# Side-chain substitutions in a minibinder against a RelE/StbE family toxin

The target is a RelE/StbE family addiction module toxin from Bacillota. Its binding site comprises a strand, an adjoining loop and helices bearing both hydrophobic and acidic side chains.

Target sequence: MSEKLLMEMKTYKLRYLPLFEEDVKNVAAYISHVLQNPDAAHNLIDDVETAILNMLYHPAIYEKVFSQCERVNPYYRIYVKNYTIYYVILDDIVEIRRFLYNGRDMNRLI

Starting minibinder, 87 residues: MSRREAAREEAGGPEVDERMDRRLRGPDYEDDELGLYLIRVRDLYVVIQLADGELRVYYITDDEREAAEAYRAVLRRLRREAEEAAQ

Predicted complex (target, then binder):
Amino acid sequence: MSEKLLMEMKTYKLRYLPLFEEDVKNVAAYISHVLQNPDAAHNLIDDVETAILNMLYHPAIYEKVFSQCERVNPYYRIYVKNYTIYYVILDDIVEIRRFLYNGRDMNRLI
Amino acid sequence: MSRREAAREEAGGPEVDERMDRRLRGPDYEDDELGLYLIRVRDLYVVIQLADGELRVYYITDDEREAAEAYRAVLRRLRREAEEAAQ
């Protein structure tokens, strides 16, 4: 691997909001304990991290979330099974904000 | 609060701790002074830096050999930058 190739890939700082971490923890706990399926909970956590890492190749190509509010930095979303990861791009920072069940009202939650 | 706990909170909670558990171990894959690590998540190898409460992602690949080369390249770059800053 040459340093030239590394310079062609934009470096991002990856930041997780505490609310995102809480979202993931709550979903994983529900799957593991209420649905009694800890393997599926573990797999979901890995799916989430893999989806975020794959997104970092080109974070701005994913679906934008349109809002009635004017925003300097739009929300983006990617899907993982029955859940959606919401993030924003702040210059060289990709900030992961929420992990919510599909179909929830996003304008009030993000 | 310790610097380790403060850095963990800023870079993320349980998922950051799991990344430290996912490190490839050995002097060719980790540098605690710079906070530079090669980690594996399923079929992805990722060169990351945990420094000053920030998580930076330098390179991602599905090829372990490419990942090791990327780790070494980033390590050399960061060492050069640190030496230059000390002058």

The binder's third strand pairs with the target's strand through backbone hydrogen bonds, from binder L55 and V57 to target L14 and Y12, respectively. Each variant is made from the working design, the best so far. All structures here are computed, so every effect on binding is a prediction rather than a measurement.

## I60V

I60V, compared with the starting design, is predicted to enhance affinity and is carried forward. In the third strand, isoleucine rests against target M9, L53 and Y57, with a backbone hydrogen bond to Y57. Valine retains only M9, while binder L44 gains contact with target T50. The smaller side chain may let the sheet settle differently.

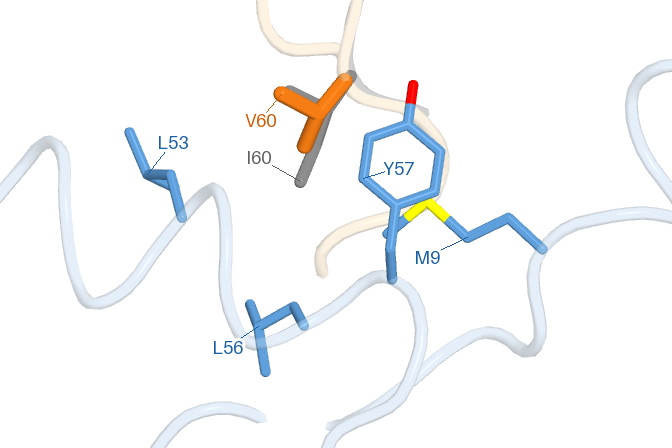
I60V near target M9, L53, L56 and Y57, with the old side chain gray, the new one orange and target residues blue. Here and below, any dashes link polar atoms that lie close in one sampled model; the text goes by what most predictions agree on, which may be fewer bonds.

## Y29F

In terms of predicted binding, Y29F makes the binder inferior to the working design. Neither ring at this loop position touches the target consistently, yet the pose shifts. The contacts do not explain the cost of removing the hydroxyl.

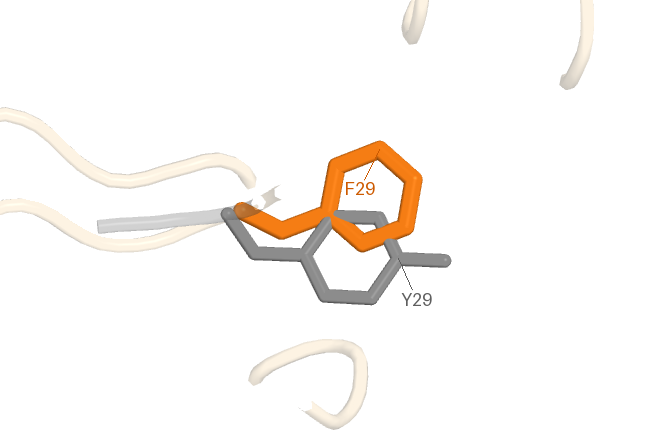
Y29F, with no target residue near enough to draw.

## R42E

Variant R42E brings a large predicted loss of affinity. The loop arginine forms salt bridges with target D46 and D47 and a hydrogen bond to the backbone of target N43. With glutamate, no reliable complex emerges, probably because a negative charge now faces an acidic patch.

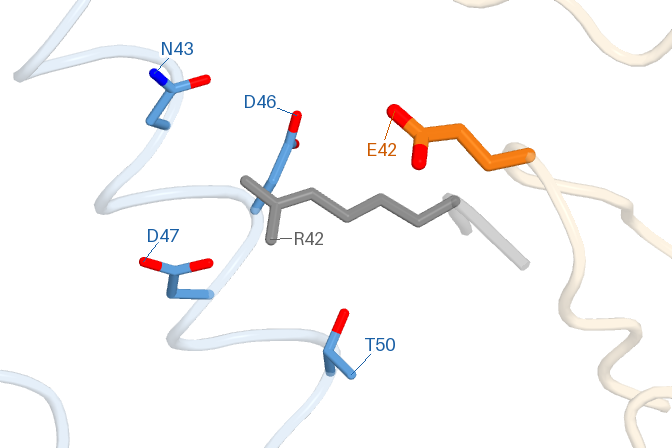
R42E laid onto the earlier pose, beside target N43, D46, D47 and T50.

## Y58F and Y59R

Within the binder, Y58F and Y59R together sharply decrease predicted affinity. These third-strand tyrosines lie against the target, Y58 at its T11 and Y59 at its L6 and M9, and the variant cannot be placed with confidence. A charged arginine plausibly suits that hydrophobic surface poorly, although the substitutions' effects are not separated.

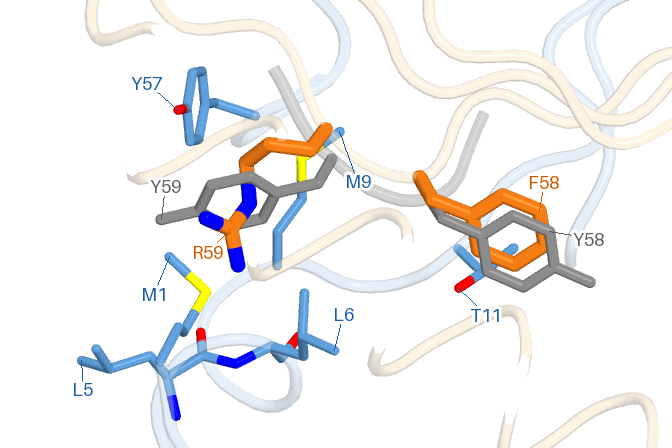
Y58F and Y59R laid onto the earlier pose, with target M1, L5, L6, M9, T11 and Y57.

## R22E

The R22E variant is modelled to engage the target far less strongly than the working design does. From the second helix, arginine pairs with target D46 and E49, whereas glutamate leaves the binding mode uncertain. As at binder position 42, repulsion from the acidic helix is the likely cause.

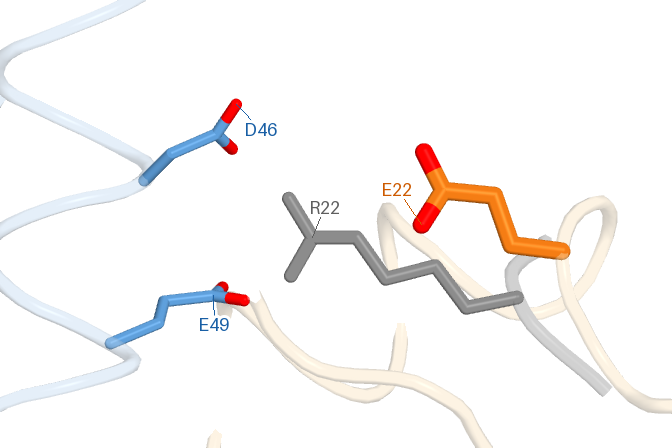
R22E superimposed on the earlier pose, next to target D46 and E49.

## L44S

L44S, compared with the working design, is predicted to reduce affinity greatly. The second-strand leucine sits against target T50, and the serine variant has no dependable pose. A small polar side chain probably cannot replace leucine's nonpolar bulk between sheet and helix.

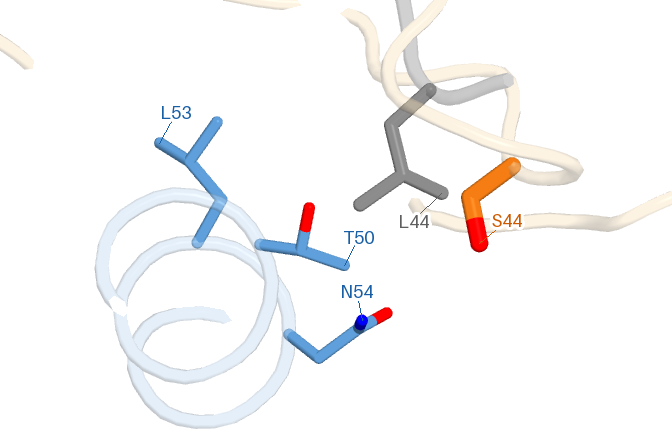
L44S with target T50, L53 and N54.

## R3N and E69L

For binding the target, R3N with E69L is expected to make the binder far inferior to the working design. Neither binder R3, in the first helix, nor E69, in the third, has a lasting target contact, yet the variant finds no convincing placement. The contacts offer no explanation, though an effect on the binder's own fold is possible.

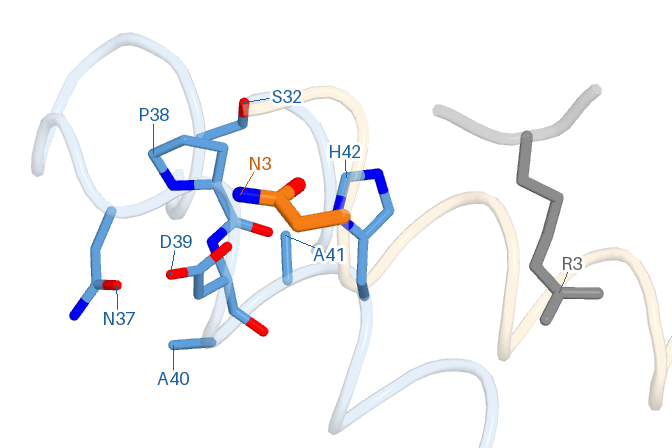
R3N laid onto the earlier pose, with target S32 and N37 through H42.

## A70I

Variant A70I yields roughly equal predicted affinity and is not kept. Alanine in the third helix only grazes target L6, while isoleucine reaches both M1 and L6. The pose shifts: binder R56 gains hydrogen bonds to target T11 and a salt bridge to target D92, but binder V60 loses target M9. These changes may offset one another.

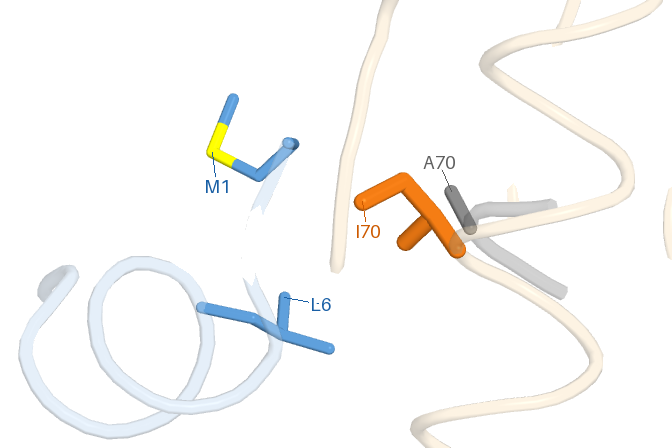
A70I beside target M1 and L6.

## R56Y

Within the binder, the R56Y substitution increases predicted affinity, and it joins I60V in the working design. The third-strand arginine lies along target T11 and K13, bringing its positive charge close to the lysine's. Tyrosine keeps the K13 contact, probably relieving repulsion while offering a ring to the lysine's aliphatic stem.

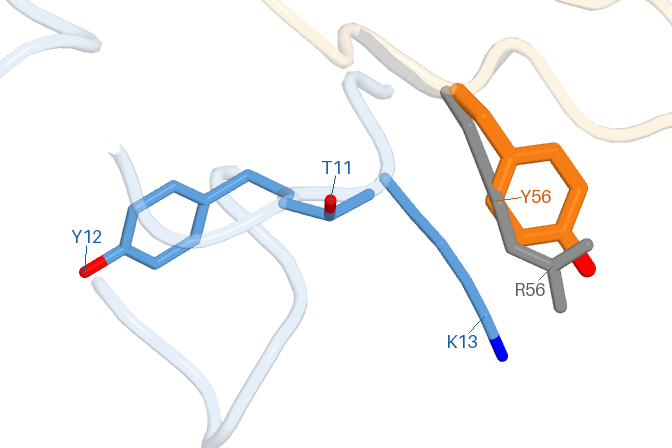
R56Y with target T11, Y12 and K13.

## S2K and V74Y

The variant with S2K and V74Y is computed to engage the target less strongly than the working design does. Binder position 2, in a loop, has no stable contact either way. In the third helix, V74 brushes target L6, whereas tyrosine meets target M7. The pose moves, with binder E66 gaining target L6 while binder Y59 and A73 lose target L5 and L6, respectively. The bulky ring may disturb this packing, but its effect is not isolated.

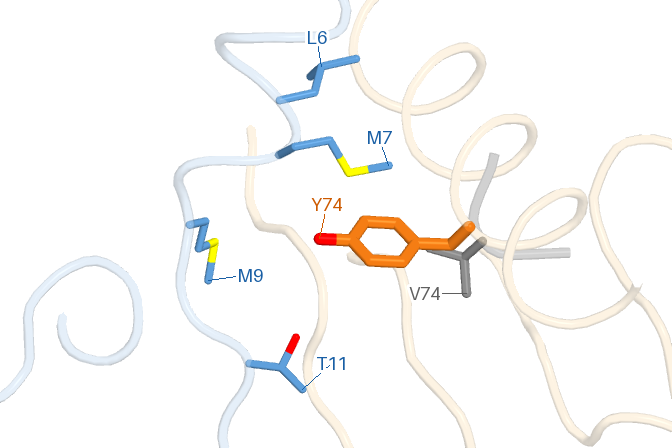
V74Y near target L6, M7, M9 and T11.

## S2E

S2E, compared with the working design, is predicted to preserve affinity and is not adopted. Neither serine nor glutamate holds a target contact from this terminal loop, consistent with the added charge mattering little.

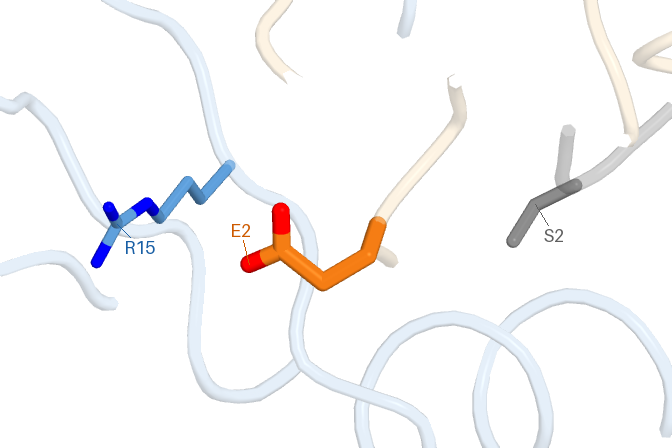
S2E and target R15, with the old binder laid onto the new pose.

## R4H

In terms of modelled binding, R4H leaves the binder on par with the working design, which stays unchanged. This first-helix position has no persistent contact before or after. Binder R19 gains packing and a hydrogen bond with target Y16, without evident benefit.

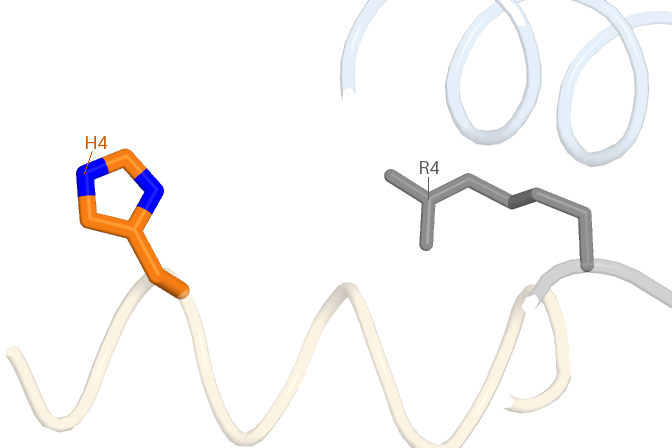
R4H, with the old binder laid onto the new pose and no target residue close enough to show.

## V46A and Q49R

The variant combining V46A and Q49R gives a predicted affinity gain, and both second-strand substitutions are carried forward. Alanine touches target L53 as valine does, binder position 49 has no regular partner in either form, and binder A73 loses target L6. These contacts do not account for the gain, and neither substitution can be credited alone.

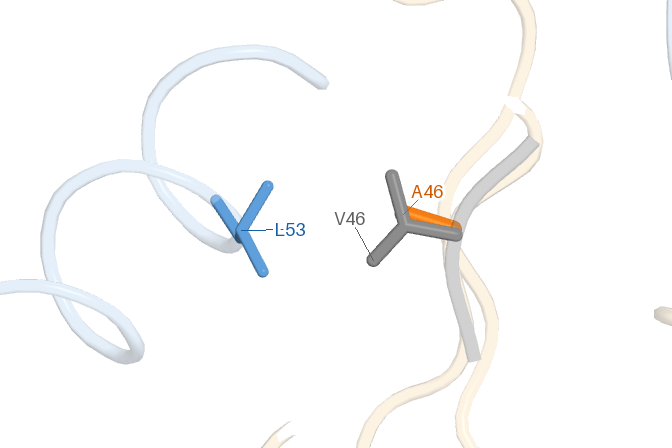
V46A beside target L53.

## R19K

Within the binder, R19K does not appreciably alter predicted affinity and is left out. The pose shifts, but this second-helix position keeps its positive charge, and neither side chain engages the target steadily in this background.

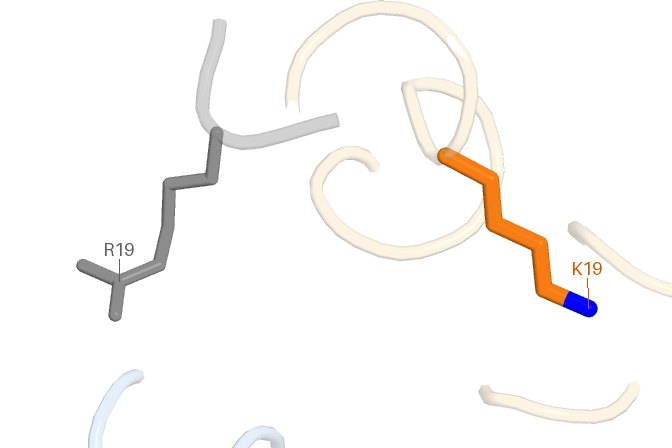
R19K, with the old binder overlaid on the new pose and no target residue within drawing range.

## E69R

The E69R variant is expected to engage the target about as strongly as the working design does, and is not retained. Neither residue makes a sustained contact from the third helix. Tolerance of this reversal suggests that losing the negative charge does not by itself explain the result of R3N with E69L.

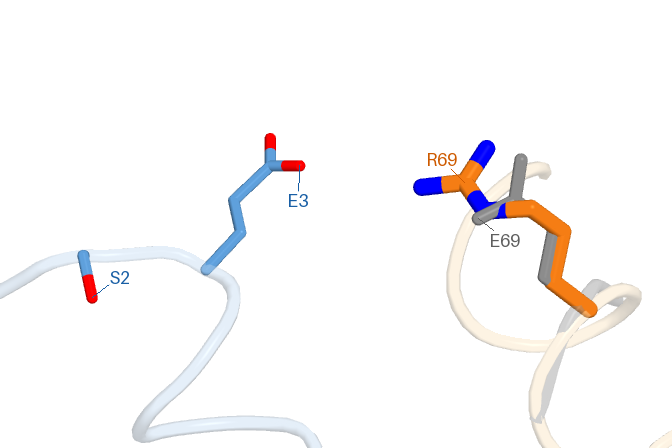
E69R with target S2 and E3.

## E54Q and V74L

E54Q with V74L, compared with the working design, is predicted to preserve affinity, and neither is kept. In the third strand, glutamate leans on target K13 and forms a salt bridge with target R15, while glutamine only skims both. Leucine at binder position 74 reaches target L6, which valine here does not. A loss and a gain may cancel, or both may be minor.

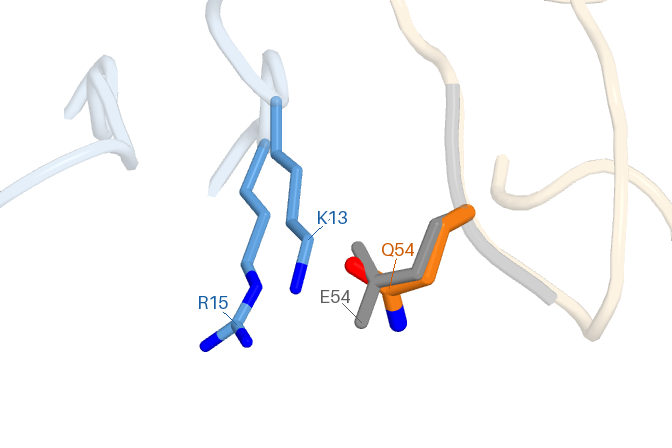
E54Q near target K13 and R15.

## V16F

For predicted binding, V16F puts the binder level with the working design and is set aside. The loop valine has only a glancing contact with target E49, and phenylalanine finds no steady partner, so its larger surface apparently goes unused.

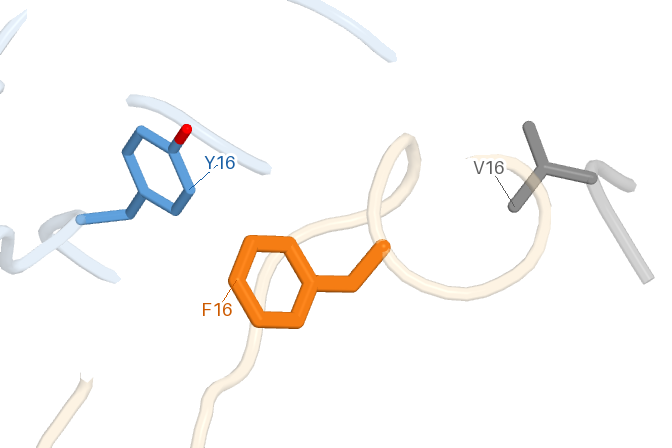
V16F and target Y16, with the old binder laid onto the new pose.

## Y59F

Variant Y59F shows parity in predicted affinity, so tyrosine stays. Phenylalanine keeps this third-strand position's contacts with target L6 and M9 and adds L5, while binder A73 picks up target S2. The hydroxyl appears dispensable, which fits a mainly hydrophobic role for the ring.

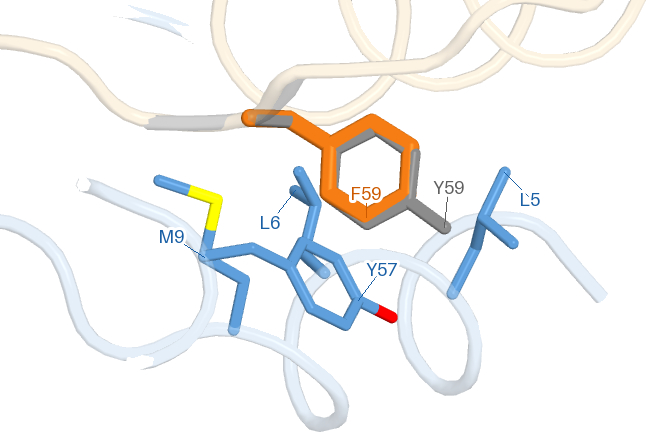
Y59F among target L5, L6, M9 and Y57.

## E10Y

Within the binder, E10Y leaves computed affinity about the same and is not carried forward. Glutamate in the first helix has no consistent contact, and tyrosine merely brushes target Y16 and E49, probably too lightly to matter.

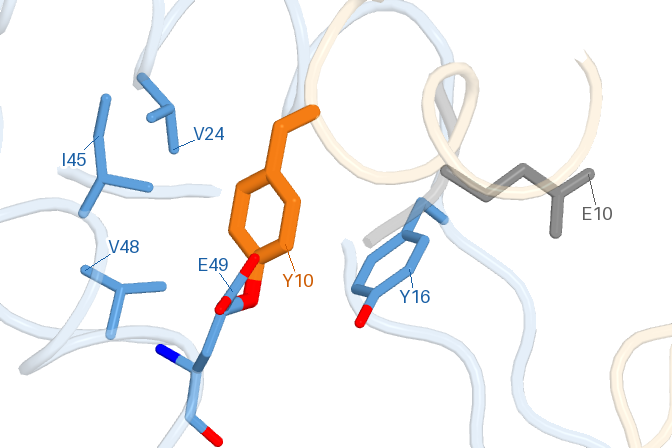
E10Y with target Y16, V24, I45, V48 and E49, the old binder laid onto the new pose.

## The resulting design and what the target favors

The best design carries V46A, Q49R, R56Y and I60V. It is predicted to bind far better than the start, with a confidently modelled interface.

Final sequence: MSRREAAREEAGGPEVDERMDRRLRGPDYEDDELGLYLIRVRDLYAVIRLADGELYVYYVTDDEREAAEAYRAVLRRLRREAEEAAQ

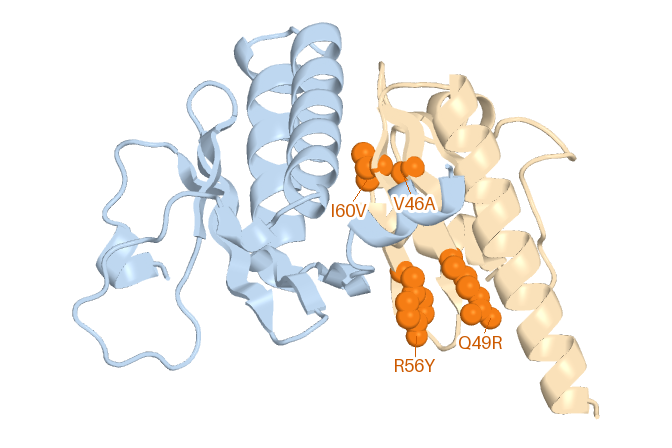
The final complex, with the target pale blue, the binder pale orange and side chains that differ from the start as orange spheres.

The predictions favor a binder strand paired with the target's through binder L55 and V57, flanked by nonpolar packing. Tyrosine or phenylalanine at binder position 59 covers target L6 and M9, and valine is preferred to isoleucine at 60, beside target M9 and L53. Leucine at binder position 44 fits target T50 and L53, and alanine at 46 is favored together with arginine at 49.

They also favor complementary charge. Binder R42 meets target D46 and D47, and a second-helix arginine meets target D46 and E49, a role held by binder R22 earlier and R23 in the final model. Beside target K13, neutral tyrosine at binder position 56 is preferred to arginine.

The models argue against acidic residues at binder positions 22 and 42, serine at 44 and phenylalanine at 29. Arginine at 59, tyrosine at 74 and the combination of R3N with E69L also look best avoided, although that evidence comes only from paired substitutions.